# Mutational analysis of a minibinder designed against Arabidopsis GNAT10

Target, the chloroplastic GCN5-related N-acetyltransferase 10 (GNAT10) of Arabidopsis thaliana: CASTESLTSLTQNNAAEIELKYLVSQHGWDVRRLNRDDEDEIRRVSLVQAEAFHIPLALFDDFFFMFFQAEVLSALLYKLKNSPPDRYACLVAEQTSETETLSSSSVVGVVDVTAQTESSVLRYFPGVEEYLYVSGLAVSKSQRRKKMASTLLKACDVLCYLWGFKLLALRAYEDDAAARNLYSNAGYSVVETDPLWTSTWIGRKRRVLMSKRFS

Starting design, an 86-residue minibinder: DPEARELAWEALELMSLGEFEEALEILDEAIKINPENAKAYLRKGLVLALMGRHDEAVRAFERAVEVAPTDPLAKLALEIAKEALE

Structure prediction before any mutation:
């Protein structure tokens, strides 16, 4: 698999328009930053995100899904407009093709990466002042979802290195064994589980804080 | 207004990333600060409906209609949430 670092260094002068061609290419998946000037790609990403977090309802599902997708699109547009380019990225995955085309209709996986300074995380990492938070990992139904998800997570590692961060963090639901195994296989380790009372008193599902350190 | 804007943004971001329980906490905080915030009630109702908590979604949409009685989205969301509860 070709190294993405050489592509990054070659495109420095055009970074504002392209950012990077691909951060990671492996297992038939290419991962790059979302093209913020491509309206069709932005809409496609909002659809991929909305589909991943939607549990179909038996009745009137189309209304709530459309409402939710509109909110997802609004959030994405807000982040793109208001976030510094070295503190937020929406990473997109597409299937590797012979012609290396950048087509918005080919995006089938996404993940958000955001620089954060929340004390709920930093209290476990003395000496660390900020970290990258991985969230919204969403892959369309496809034959190779596990490989796509792992490639997206590898791209988060690359971005962490490029931006000079030493810590990646994320949260997974305690009862989601598939997600926890995916993150564990990607090198994340458990840091903290939500208190038991959150599931008993508030009715909230318990989450696990997981992290990956770099030296 | 800056505090309300920041809470609205946090809630929107959290719900867009599937962090529904945390989004509800932020939406409740936004409603506490401004109980006339129709959009916060709409978003709360939407998140609750997506989680399958239909009786709570109906109550949130009822509040949205009370605050913004001419908002066709609030009225439609309430009608649909009531039918899903049945």
């Amino acid at each position: 698999c070709a190294s993405t670092e050489s592509l990054t260094s070659l495109t420095q002068n055009n970074a504002a328009e392209i950012e990077l061609k691909y951060l990671v290419s492996q297992h038939g998946w290419d991962v790059r930053r979302l093209n913020r000037d491509d309206e069709d790609e932005i809409r496609r990403v909002s659809l991929v995100q909305a589909e991943a977090f939607h549990i179909p309802l038996a009745l009137f599902d189309d209304f709530f899904f459309m409402f939710f997708q509109a909110e997802v699109l609004s959030a994405l547009l807000y982040k793109l407009k208001n976030s510094p380019p070295d503190r937020y990225a929406c990473l997109v995955a597409e299937q590797t093709s012979e012609t290396e085309t950048l087509s918005s209709s080919s995006v089938v996986g996404v993940v958000d990466v955001t620089a954060q300074t929340e004390s709920s995380v930093l209290r476990y990492f003395p000496g660390v002042e900020e970290y990258l938070y991985v969230s919204g990992l969403a892959v369309s139904k496809s034959q190779r979802r596990k490989k796509m998800a792992s490639t997206l997570l590898k791209a988060c590692d690359v971005l962490c290195y490029l931006w000079g961060f030493k810590l990646l963090a994320l949260r997974a639901y305690e009862d989601d064994a598939a997600a926890r195994n995916l993150y564990s296989n990607a090198g994340y380790s458990v840091v903290e589980t939500d208190p038991l009372w959150t599931s008993t008193w508030i009715g909230r599902k318990r989450r696990v804080l997981m992290s990956k350190r770099f030296s | 207004d800056p505090e309300a804007r920041e809470l609205a943004w946090e809630a929107l971001e959290l719900m867009s990333l599937g962090e529904f329980e945390e989004a509800l906490e932020i939406l409740d905080e936004a409603i506490k600060i401004n109980p006339e915030n129709a959009k916060a009630y709409l978003r709360k109702g939407l998140v609750l409906a997506l989680m399958g908590r239909h009786d709570e979604a109906v109550r949130a949409f009822e509040r949205a209609v009370e605050v913004a009685p001419t908002d066709p989205l609030a009225k439609l969301a309430l009608e649909i949430a009531k039918e899903a509860l049945e």

The site includes a helical stretch of the target rich in phenylalanine. Binder helices 2 to 5 cover target Phe60, Phe63, Phe64, Phe67 and Phe68, while binder helix 1 lies along target Glu71 to Lys79 and reaches the strand residues Asp112 and Ser135. Binder glutamates form salt bridges with target Arg204 and Arg207, and binder Arg43 pairs with target Glu71.

All structures and outcomes here reflect a computed picture of the interface, not laboratory measurement. Each round mutates the current lead, initially the starting binder, and is compared with it.

Round 1. Mutating Leu17 to Glu and Phe20 to Trp leaves predicted binding about the same. On binder helix 1, Leu17 rests against target Asp112, Ser135 and Gly136. Glutamate instead hydrogen bonds to Ser135 but brings a negative charge near Asp112, effects that may offset each other. On helix 2, Trp20 keeps target Phe68 and also reaches Phe53. Neither mutation is retained.

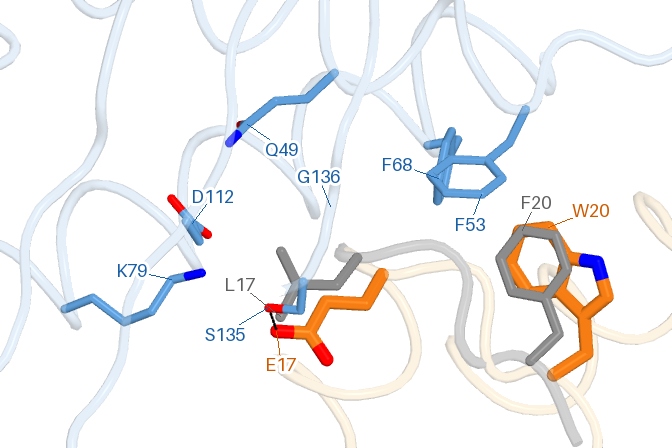
Leu17 to Glu and Phe20 to Trp, with old side chains in gray, new ones in orange, and target residues, including Phe53, Phe68, Asp112 and Ser135, in blue. In every panel, a dashed line is a polar contact in that particular model; only those that persist from model to model count as bonds in the text.

Round 2. Leu17 to Glu is paired with Leu50 to Met, with no appreciable change in predicted binding. Glu17 again sits by target Ser135 and Asp112, here adding a salt bridge to target Lys79. On binder helix 3, methionine meets target Phe68 just as leucine does. The starting design remains the current lead.

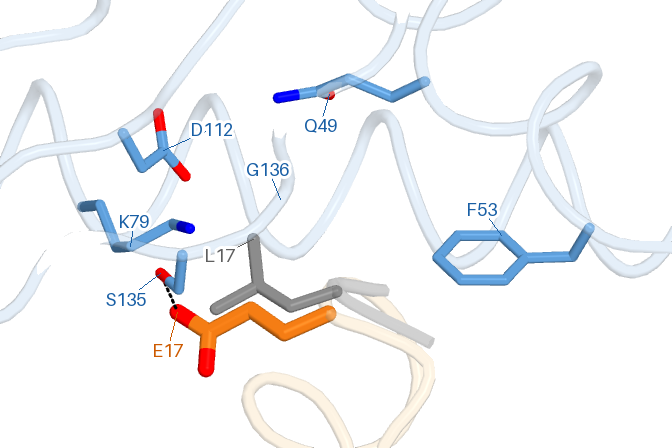
Leu17 to Glu beside target Lys79, Asp112 and Ser135.

Round 3. Ser16 to Leu with Leu17 to Glu is predicted to impair binding. Ser16, on binder helix 1, touches target Val72, and leucine extends to Phe68 as well. Glu17 now only grazes target Tyr173 and Arg207, binder Phe20 loses target Phe68, and binder Glu25 loses its salt bridge to target Arg204. Extra bulk at position 16 may shift how the binder sits. The pair is discarded.

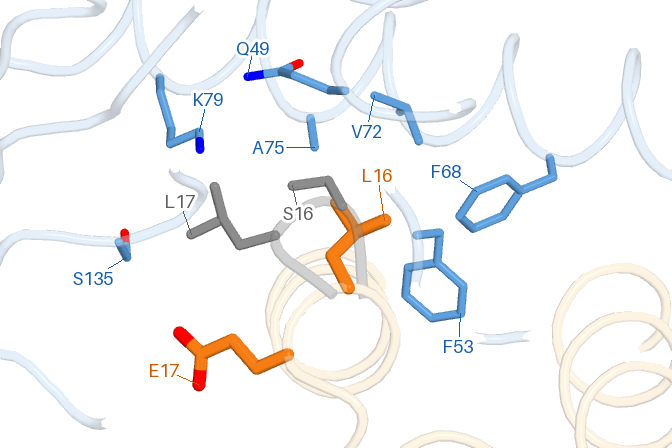
Ser16 to Leu and Leu17 to Glu, with target Phe68, Val72, Lys79 and Ser135.

Round 4. Combining Leu17 to Glu with Leu46 to Ile is predicted to impair binding severely, and the lead stands. Both side chains at position 46, on binder helix 3, contact target Phe64, Phe67 and Phe68, so the contacts do not explain the loss. Because Glu17 behaves as in round 1, suspicion falls on isoleucine, whose branch near the backbone may fit this aromatic cluster poorly.

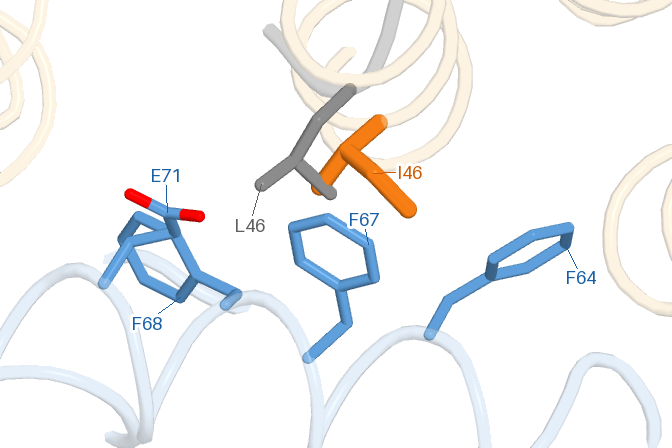
Leu46 to Ile among target Phe64, Phe67, Phe68 and Glu71.

Round 5. With Leu14 to Tyr and Leu17 to Glu, predicted binding is essentially unchanged. Position 14 on binder helix 1 makes no consistent target contact as either residue. Glu17 again trades leucine's packing for a hydrogen bond to target Ser135, close to Asp112. Neither mutation is carried forward.

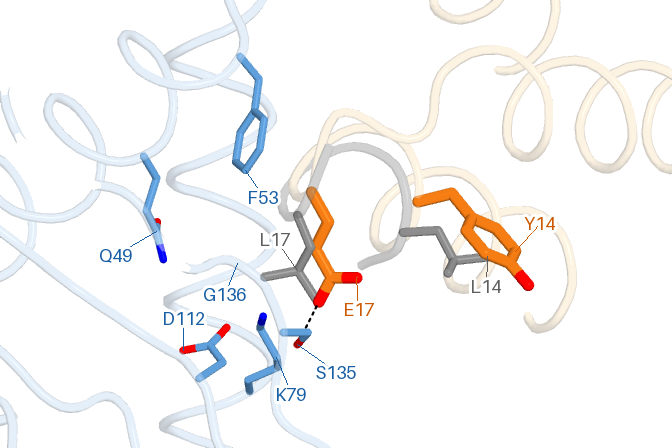
Leu17 to Glu and Leu14 to Tyr, with target Lys79, Asp112 and Ser135.

Round 6. Leu17 to Glu together with Leu76 to Tyr is predicted to improve binding slightly. Glu17 has the same partners as in round 5, and position 76 on binder helix 5 lies against target Phe63 before and after. An aromatic ring may suit that phenylalanine, but this round does not separate the two mutations. Both enter the current lead.

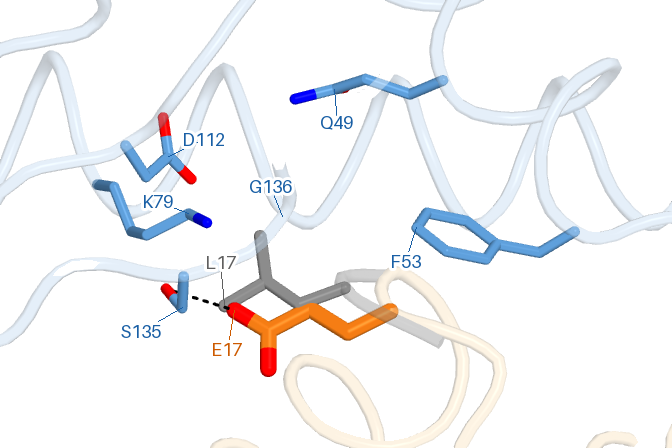
Leu17 to Glu near target Asp112, Ser135 and Gly136.

Round 7. Ser16 to Met, with the reversion of Tyr76 to Leu, is predicted to impair binding greatly. Met16 keeps target Val72 and adds Phe53, while Leu76 stays on target Phe63. Along binder helix 1, Leu12 loses target Ser74, and Met15 moves from target Glu71 to Phe68. As in round 3, a larger residue 16 seems to disturb the surrounding fit. The lead is unchanged.

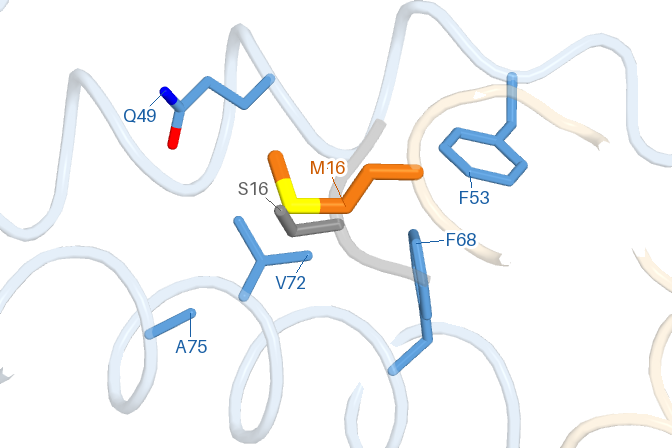
Ser16 to Met with target Phe53, Phe68, Val72 and Ala75.

Round 8. Changing Tyr76 to Leu and Ile80 to Phe has little effect on predicted binding. Leu76 still meets target Phe63, and Phe80, one turn along helix 5, touches the same target Phe60, Phe63 and Phe64 as isoleucine. The larger ring finds no new partner, and neither mutation is kept.

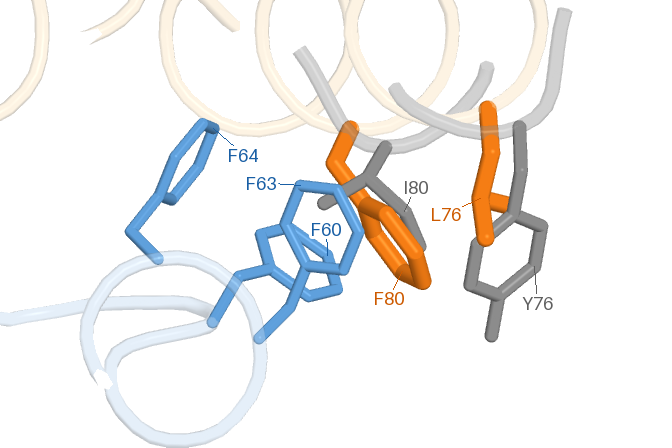
Ile80 to Phe and Tyr76 to Leu against target Phe60, Phe63 and Phe64.

Round 9. Leu50 to Met, now alone, is predicted to leave binding much as it is. In the current lead, Leu50 contacts target Phe64 and Phe68, whereas methionine keeps only Phe68. Together with round 2, this suggests that the position tolerates either hydrophobic side chain. Leucine stays.

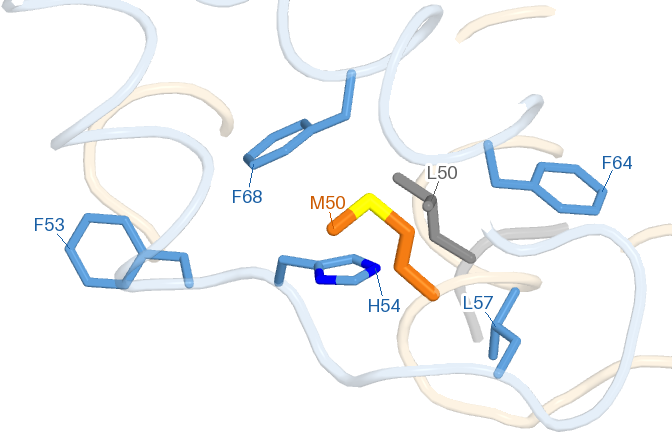
Leu50 to Met beside target Phe53, Leu57, Phe64 and Phe68.

Round 10. Ser16 to Gln plus Tyr76 to Leu is predicted to impair binding sharply, and is not adopted. The two positions keep their respective target partners, Val72 and Phe63. However, binder Leu12 loses target Ser74 and Ala75, and binder Met15 again swaps target Glu71 for Phe68. Three larger residues at position 16, polar or not, now accompany losses, which points to limited space, although none is tested alone.

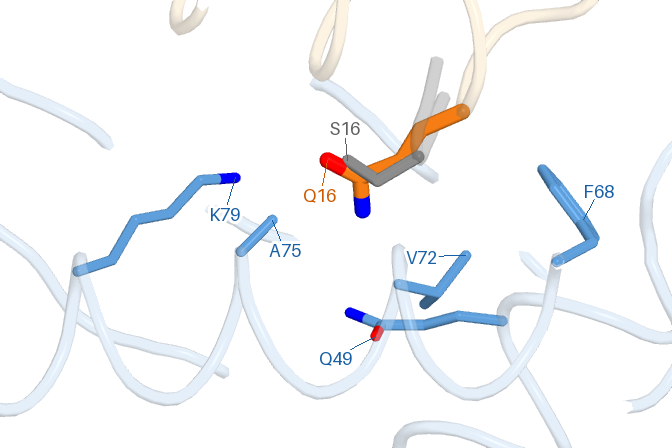
Ser16 to Gln near target Phe68, Val72, Ala75 and Lys79.

Round 11. For Ala77 to Leu with Glu83 to Leu, the prediction is a large impairment of binding. Both lie on binder helix 5. Position 83 stays on target Phe60, but position 77 moves from target Phe63 to Phe64 and Phe67, and binder Ala49 loses Phe64. Crowding by Leu77 is plausible, though removing the charge at 83 could also contribute. Both mutations are dropped.

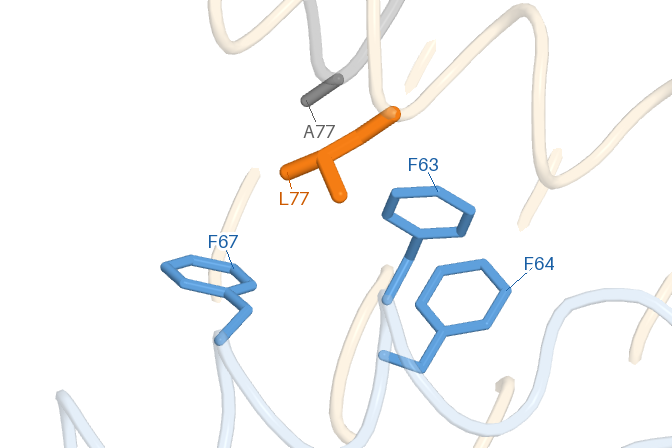
Ala77 to Leu with target Phe63, Phe64 and Phe67.

Round 12. The single mutation Glu21 to Trp is predicted to improve binding. On binder helix 2, glutamate touches only target Arg204, whereas tryptophan contacts Tyr173, Trp201, Gly203 and Arg204. Its broad ring probably suits these aromatic side chains and the adjoining loop. Binder Leu24 and Asp28 also engage target Trp201, through packing and a hydrogen bond respectively, and binder Glu25 reaches target Ser199. Trp21 joins the current lead.

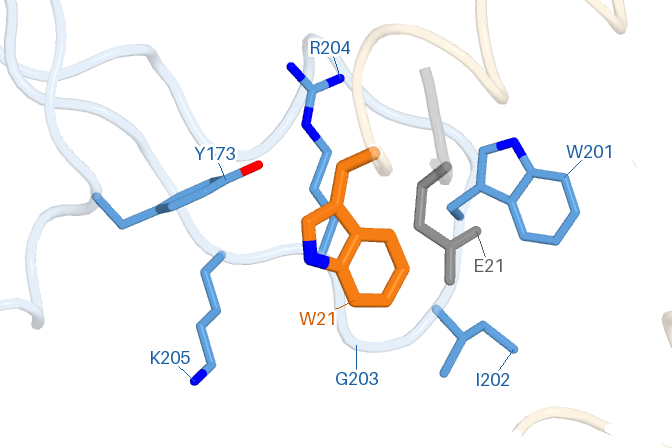
Glu21 to Trp beside target Tyr173, Trp201, Gly203 and Arg204.

Round 13. Reverting Tyr76 to Leu on its own makes little difference to predicted binding. Either residue lies against target Phe63, so tyrosine appears to add little in this background. That strengthens the inference that position 16 accounts for the large losses in rounds 7 and 10. The lead keeps Tyr76.

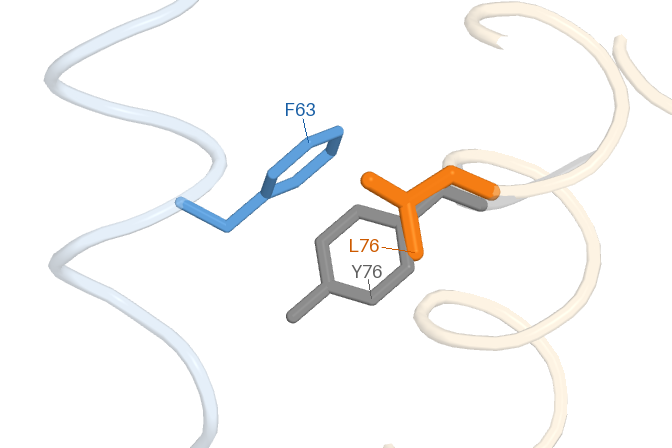
Tyr76 to Leu against target Phe63.

Round 14. Phe20 to Tyr, Trp21 to Glu and Tyr76 to Leu are together predicted to impair binding. Tyr20 exchanges target Phe68 for Ile55 and a hydrogen bond to the Phe53 backbone, while Leu76 remains on target Phe63. Glu21 retains only target Arg204, and binder Leu24 loses target Trp201. Rounds 12 and 13 make the removal of Trp21 the likely cause, leaving the effect of Tyr20 unresolved. The variant is set aside.

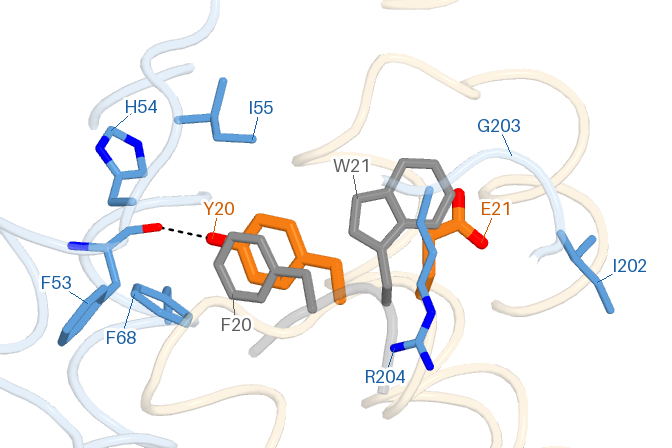
Trp21 to Glu and Phe20 to Tyr, with target Phe53, Ile55, Phe68 and Arg204.

Round 15. The combination of Met15 to Leu, Ala49 to Met and Leu85 to Lys is predicted to improve binding. On binder helix 1, position 15 moves from target Glu71 to Phe68, plausibly a better partner for a hydrophobic side chain. On helix 3, Met49 presents a longer side chain to target Phe64, which binder Leu46 no longer touches. Position 85 on helix 5 has no stable target contact either way. The contributions cannot be separated, and all three mutations are kept.

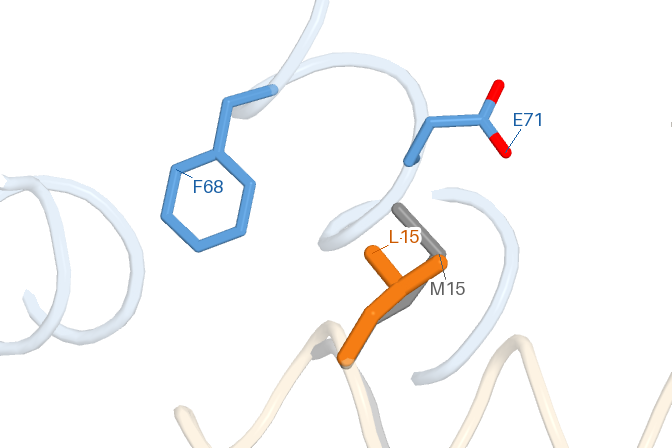
Met15 to Leu with target Phe68 and Glu71.

The best design overall comes from round 15: DPEARELAWEALELLSEGEFWEALEILDEAIKINPENAKAYLRKGLVLMLMGRHDEAVRAFERAVEVAPTDPLAKYALEIAKEAKE

It carries Met15 to Leu, Leu17 to Glu, Glu21 to Trp, Ala49 to Met, Leu76 to Tyr and Leu85 to Lys. Together these are predicted to improve binding greatly over the start, and the interface is modelled with confidence.

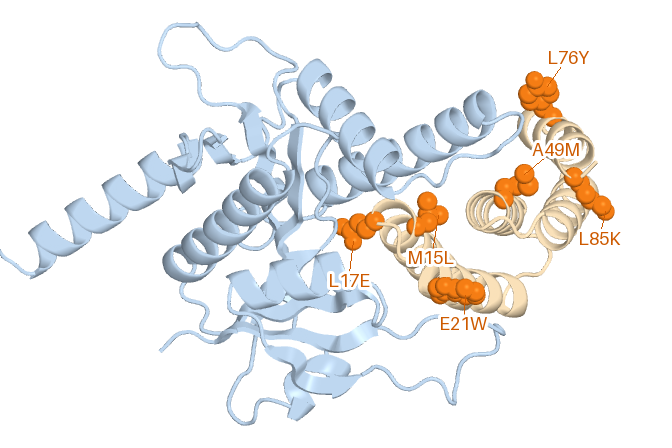
The final complex, with the target in pale blue, the binder in pale orange, and side chains that differ from the start as orange spheres.

The predictions favor a binder that covers the target's phenylalanines, from Phe60 to Phe68, with hydrophobic side chains. Here these include binder Leu15, Phe20, Leu46, Met49, Leu50, Phe61, Leu73, Tyr76 and Ile80. There is latitude at position 50 (leucine or methionine), 76 (leucine or tyrosine) and probably 80 (isoleucine or phenylalanine). The clearest individual gain comes from tryptophan at binder position 21, set against target Tyr173 and the Trp201 loop.

Around this core, the favored design pairs binder Glu19, Glu22 and Glu25 with the target's Arg204 and Arg207, and binder Arg43 with target Glu71. Glutamate at binder position 17 appears tolerated, with no established benefit of its own. The predictions argue against enlarging binder Ser16 beside target Val72 and, more tentatively, against isoleucine at 46 or leucines at both 77 and 83. On this target, added bulk appears useful where it reaches new surface without displacing the packing around it.